Shaping a Helical Minibinder Against a DUF3303 Protein

The target was a DUF3303 domain-containing protein from unclassified Candidatus Bathyarchaeota, possibly a single domain of it. Its site was a largely nonpolar helix face and the neighbouring strands, bordered by acidic residues.

Target sequence: MKFIAFLECSSEDMDDFIEVWQRRTKAGHTVKTLFPPHTMANAPKGYSGFTIFETDNVEDVMHYVTEYGQVASVQVFPIWESKKGAELYQKLRLPMKKGTR

The starting binder had 92 residues and three helices: GFSAPEEEEIKEQLRKIIRELRRQAREIRRMAREFEANGGGDYSALLDALSDFARDRRRAMKRIRRLVRDGELSIADAQELEDELEDVFDDI

Modelled complex:
Amino acid sequence: MKFIAFLECSSEDMDDFIEVWQRRTKAGHTVKTLFPPHTMANAPKGYSGFTIFETDNVEDVMHYVTEYGQVASVQVFPIWESKKGAELYQKLRLPMKKGTR
Amino acid sequence: GFSAPEEEEIKEQLRKIIRELRRQAREIRRMAREFEANGGGDYSALLDALSDFARDRRRAMKRIRRLVRDGELSIADAQELEDELEDVFDDI
Repeated sequence: MKFIAFLECSSEDMDDFIEVWQRRTKAGHTVKTLFPPHTMANAPKGYSGFTIFETDNVEDVMHYVTEYGQVASVQVFPIWESKKGAELYQKLRLPMKKGTR
Repeated sequence: GFSAPEEEEIKEQLRKIIRELRRQAREIRRMAREFEANGGGDYSALLDALSDFARDRRRAMKRIRRLVRDGELSIADAQELEDELEDVFDDI
């Protein structure tokens, strides 16, 4: 399953954040990085960025959130291609609000 | 001056927070086990619980560090409490 992760920390936490990032990079992640970490250009007070990774192991997601969560605000969401999501929805014929599409 | 009752009250408040974090960690582990047993499911509740847990633990660690800087908690007691916070991961 694919995930997008948003990380944010203040300037005072930057050294600790970089240390966690370096440690995880050096250790060789158990997750497959699909889109390497990118900084959002409108991060006025430290770091704000995201990455996209893939794993089928819930433990990998839990470790990701808990390790970075010590030094940053962490938000992780499952993601899929919009075409694939639409095809799955149509195949399952899940009921939605009728007449409000 | 310091008194043992004042520092002891601070330690008890922090240990109460640590006990709540341990409860959250066990609930997260329970959610993860149910998720694996069902062959997947809704990550939303699990990710929300993980995010809340990580935020609350980070805030507790920062509070301990502030109390040491302010002279309201001894270094020895802070190390003990920080070790307890690290041990919370054993429940996840």

All structures and binding effects described here were predicted by computation, and none was measured. Each trial altered the best design so far, called the incumbent.

Trial 1 combined N38M, at a loop position without steady target contact, and L46F, where a helix 2 leucine grazed target V58. The predicted binding call was a gain, and both substitutions were kept. M38 found no steady partner, but F46 rested on target V58 and M62, and binder L50 reached target V61. The ring probably filled space that leucine had left, although the pair was not separated.

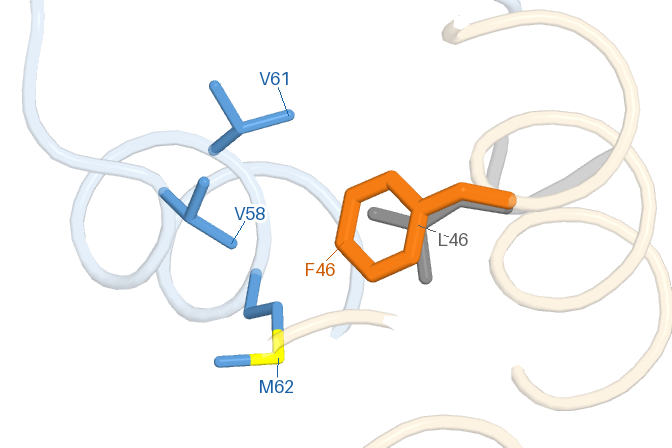
L46F beside target V58, V61 and M62, with the old side chain gray, the new one orange and target residues blue. Dashes in these pictures mark polar contacts in a single prediction; the text counts only contacts that most of the models share.

Trial 2 made A54N in helix 2, where alanine lightly touched target V65 and G69. Against the incumbent, computed binding was far worse. The variant could not be placed reliably, perhaps because a polar amide is costly to bury against a nonpolar patch.

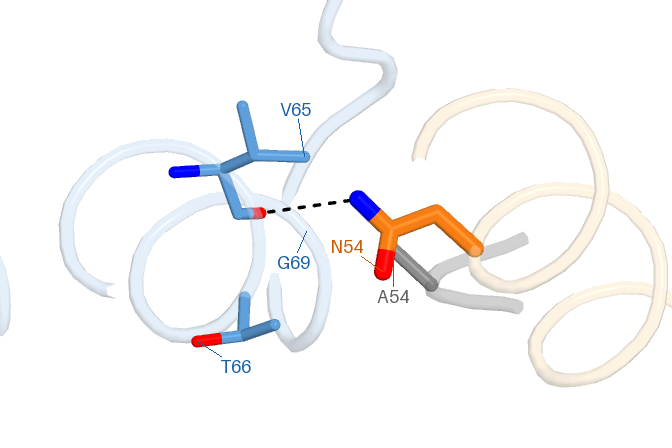
A54N beside target V65, T66 and G69.

Trial 3 paired K62P with F89W. Binder K62 formed a salt bridge with target D13, while F89 in helix 3 lay against target M62 and T66. The variant was predicted to be a far worse binder than the incumbent, and no dependable complex emerged. Proline may have disrupted helix 2, or tryptophan may have crowded the target helix.

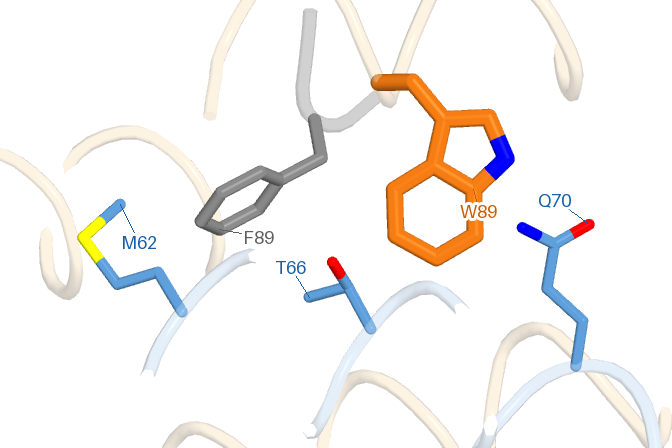
F89W beside target M62, T66 and Q70.

Trial 4 made R58K, replacing a helix 2 arginine that paired with target D13 and touched Q70, V71 and A72. The predicted binding call was a loss. Lysine kept the packing but lost the salt bridge, suggesting that arginine's reach and hydrogen bonding mattered beyond its charge.

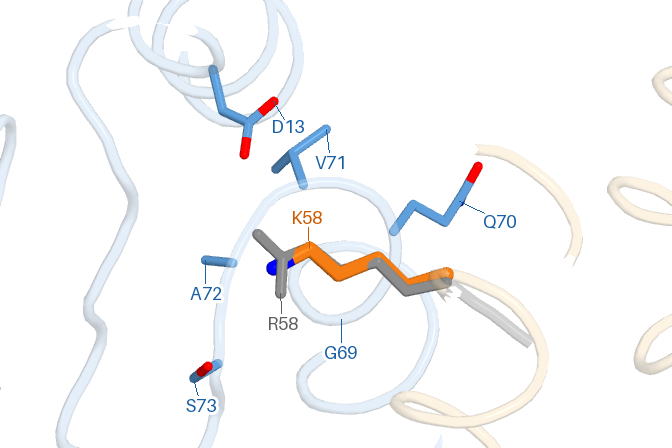
R58K beside target D13 and G69 through S73.

Trial 5 combined R29K and L47F. R29 in helix 1 brushed target M62, and L47 in helix 2 sat on the target strand at V76, F77 and P78. Modelled binding came out far worse than the incumbent's, with no convincing placement. A rigid ring may have fitted the strand poorly, though the lysine could also have contributed.

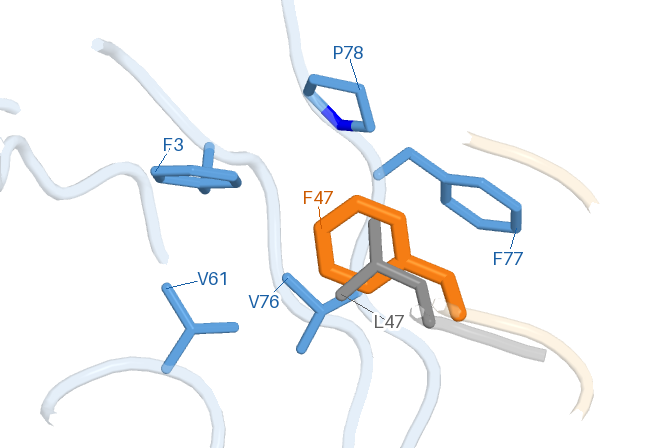
L47F beside target F3, V61, V76, F77 and P78.

Trial 6 joined A32F, at a helix 1 alanine resting on target M62, with K62N, at the lysine paired with target D13. The variant was expected to bind far worse than the incumbent, and its position was uncertain. Crowding at position 32 and loss of the charge pair were both plausible causes.

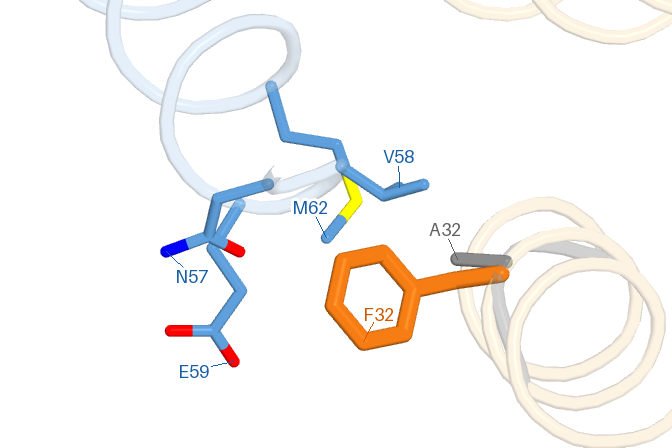
A32F laid onto the earlier design's pose, beside target N57, V58, E59 and M62.

Trial 7 made F46M, exchanging the ring that covered target V58 and M62. The computed binding call was a loss. Methionine held only V58, and binder L50 left target V61, although binder Y43 and I92 gained contacts. This supported the inference that a broad aromatic face suited position 46.

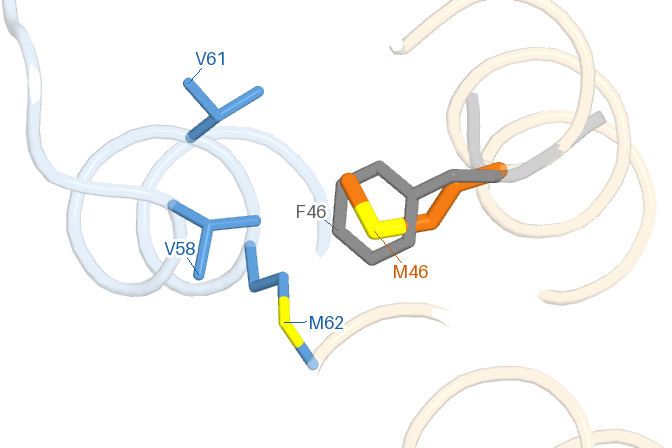
F46M beside target V58, V61 and M62.

Trial 8 made Y43M and R57Y in helix 2. Y43 touched target M1, F3 and P78, and R57 hydrogen-bonded to the backbone of target T66. Relative to the incumbent, predicted binding was worse. M43 kept the same partners, while Y57 traded the hydrogen bond for contact with target Q70, possibly a poor exchange.

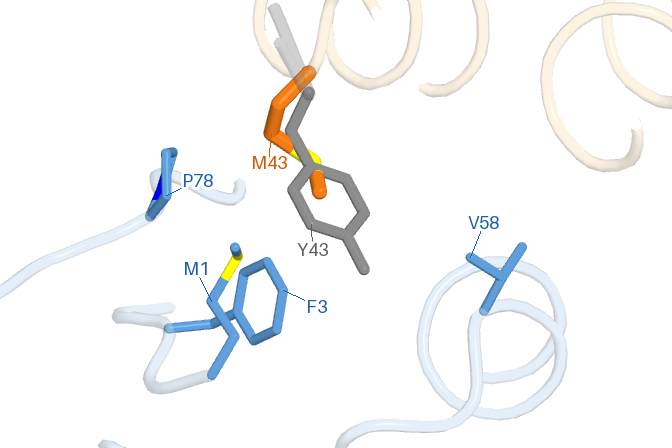
Y43M beside target M1, F3, V58 and P78.

Trial 9 introduced F35W and S51W. F35 in helix 1 skimmed target V58, and S51 in helix 2 hydrogen-bonded to the backbone of target V74. The variant was modelled as a worse binder than the incumbent. W35 lay on target F3 and V58, and W51 kept the bond while adding target Q75. However, binder E36 came near target E59, and repulsion or the added bulk may have outweighed the extra packing.

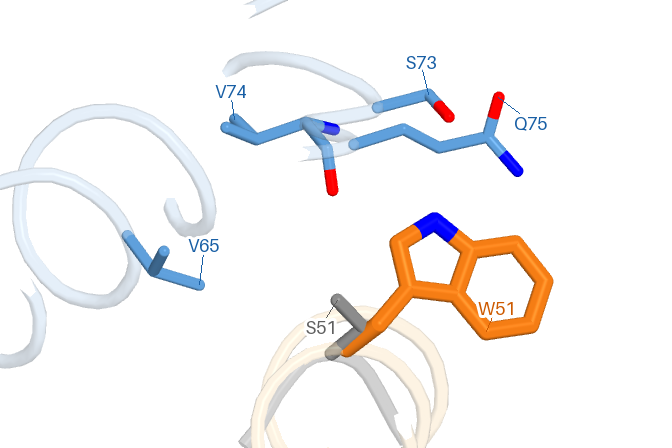
S51W beside target V65, S73, V74 and Q75.

Trial 10 made Y43M alone, at the tyrosine touching target M1, F3 and P78. The predicted binding call was a gain, and this variant became the incumbent. Its partners were unchanged, so the contacts did not explain the benefit. The result did point to R57Y as the liability in trial 8.

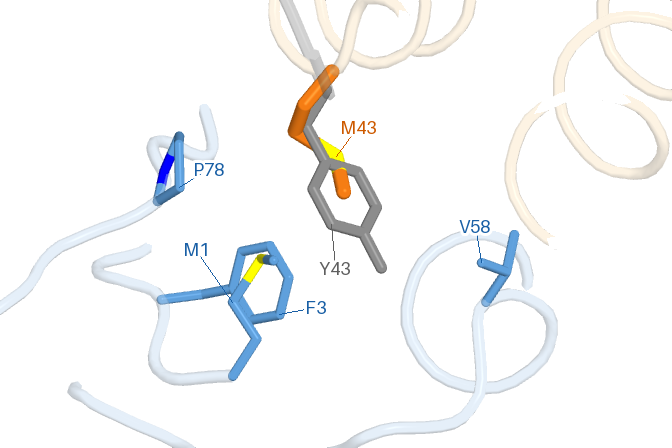
Y43M with target M1, F3, V58 and P78.

Trial 11 made A32R at the alanine against target M62. Computed binding was worse than the incumbent's. Arginine retained that contact and formed a salt bridge with target E59, and other contacts appeared, including a renewed bridge from binder R58 to target D13. Yet binder F46, L50 and F53 parted from target M62, V61 and T66, respectively. As with phenylalanine, a large residue here probably disturbed the central packing.

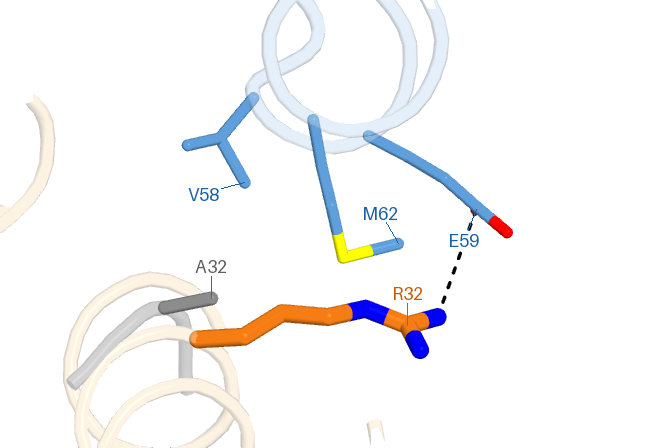
A32R beside target V58, E59 and M62.

Trial 12 made R66H at a helix 2 position with no lasting target contact. The variant was predicted to be about as good a binder as the incumbent, which stayed. Histidine also lacked a partner, consistent with a position outside the interface.

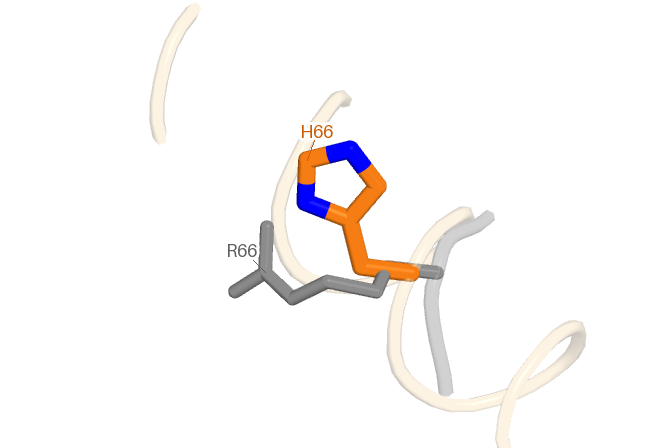
R66H, with no target residue near enough to draw.

Trial 13 combined E36D, where a helix 1 glutamate touched target V58, with L47E, at the leucine on target V76, F77 and P78. The modelled binding call was a large loss, without a trustworthy bound arrangement. Burying a carboxylate against that nonpolar strand was the likelier problem, but E36D could not be excluded.

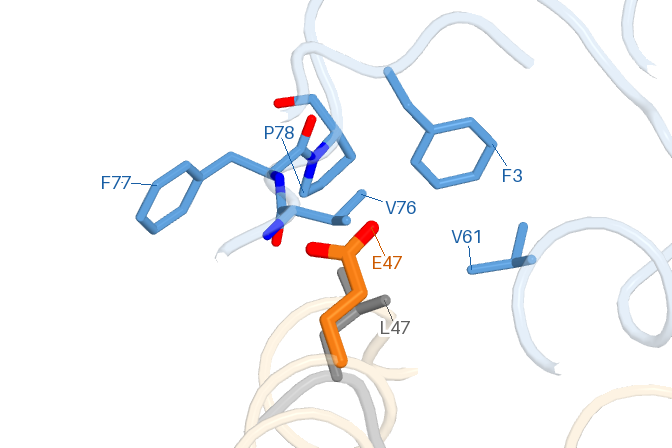
L47E laid onto the earlier design's pose, beside target F3, V61, V76, F77 and P78.

Trial 14 paired L50F with K62R. L50 in helix 2 nestled among target V61, M62 and V65, and binder K62 bridged to target D13. Compared with the incumbent, predicted binding was far worse, and the docking was unresolved. Since arginine preserved the charge, an oversized ring at position 50 seemed the more probable cause.

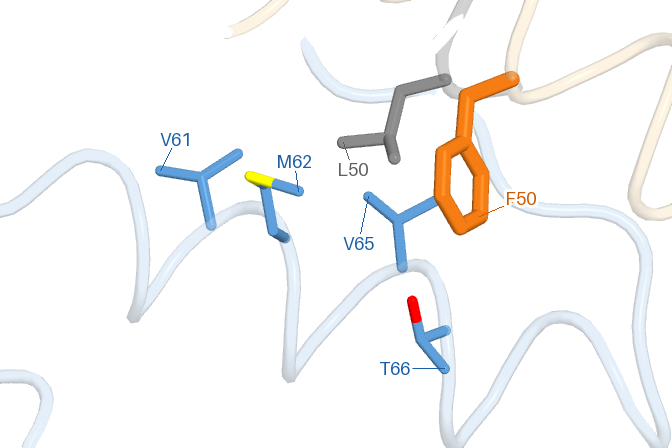
L50F beside target V61, M62, V65 and T66.

Trial 15 combined E36D and A54D, at the glutamate on target V58 and the alanine grazing target V65 and G69. The variant was computed to be a far worse binder than the incumbent and had no reliable placement. The parallel with A54N suggested that position 54 tolerated polar groups poorly, although E36D again confounded the comparison.

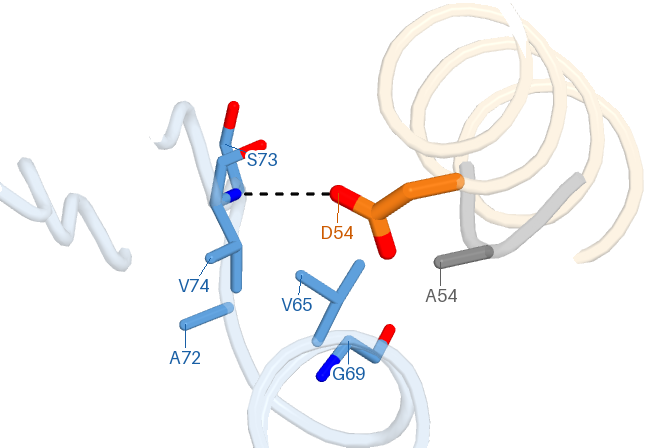
A54D beside target V65, G69, A72, S73 and V74.

Trial 16 made S44T at a helix 2 serine lacking steady target contact. The predicted binding call was essentially no change, and the incumbent stayed. Threonine likewise did not engage the target, presumably leaving its extra methyl group little to do.

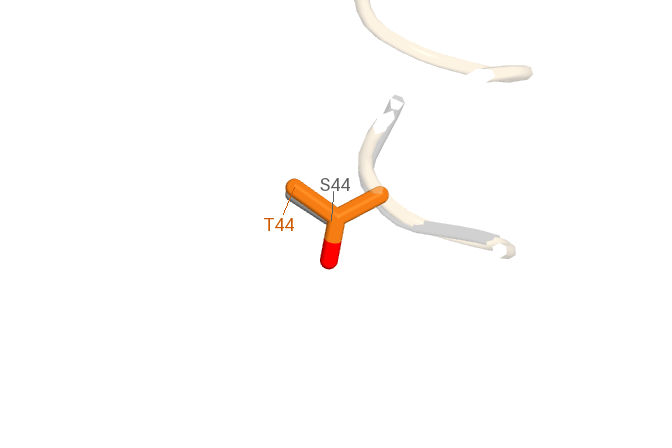
S44T, with no target residue near enough to draw.

Trial 17 combined G39D, at a loop glycine with no steady partner, and A54M, at the alanine just reaching target V65 and G69. Against the incumbent, modelled binding was better, and both substitutions were kept. D39 made no steady contact, whereas M54 spread across target V65, T66, G69 and Q70. Binder A32, F89 and I92 gained contacts, while L50 left target V61, and binder F53 and R57 lost their hold on target T66. Although not tested alone, methionine probably supplied flexible nonpolar bulk, implying that polarity rather than size had hampered asparagine and aspartate.

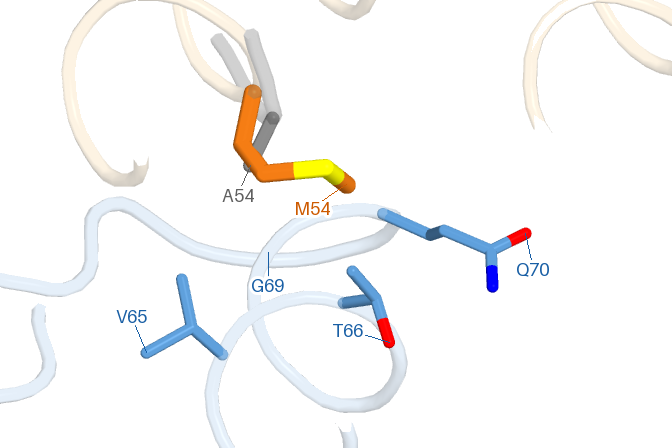
A54M beside target V65, T66, G69 and Q70.

This variant was the best overall. It carried N38M, G39D, Y43M, L46F and A54M, had a confidently modelled interface, and was predicted to bind far better than the starting design.

Final sequence: GFSAPEEEEIKEQLRKIIRELRRQAREIRRMAREFEAMDGGDMSAFLDALSDFMRDRRRAMKRIRRLVRDGELSIADAQELEDELEDVFDDI

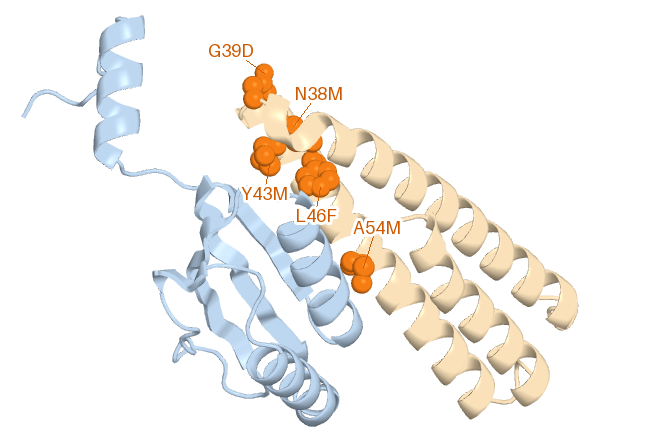
The final complex, with the target pale blue, the binder pale orange and side chains that differ from the start as orange spheres.

The predictions favored a nonpolar face on binder helix 2, with methionine at 43 against target M1 and P78, phenylalanine at 46 over target V58 and M62, and methionine at 54 along target V65 to Q70. Leucines at 47 and 50 and a small alanine at 32 completed this core, flanked by binder F35, F89 and I92. Polar contacts lined its edges: binder R29 and K62 paired with target E59 and D13, while binder S51 hydrogen-bonded to the target backbone at V74, and R58 did so at G69 and A72.

The predictions disfavored large residues at 32, short polar ones at 54, lysine at 58 and tyrosine at 57. Paired substitutions also cautioned, less conclusively, against rings at 47 or 50, negative charge at 47, added tryptophans and proline within helix 2. Overall, they favored nonpolar side chains sized to the available space over added contacts that disturbed the core.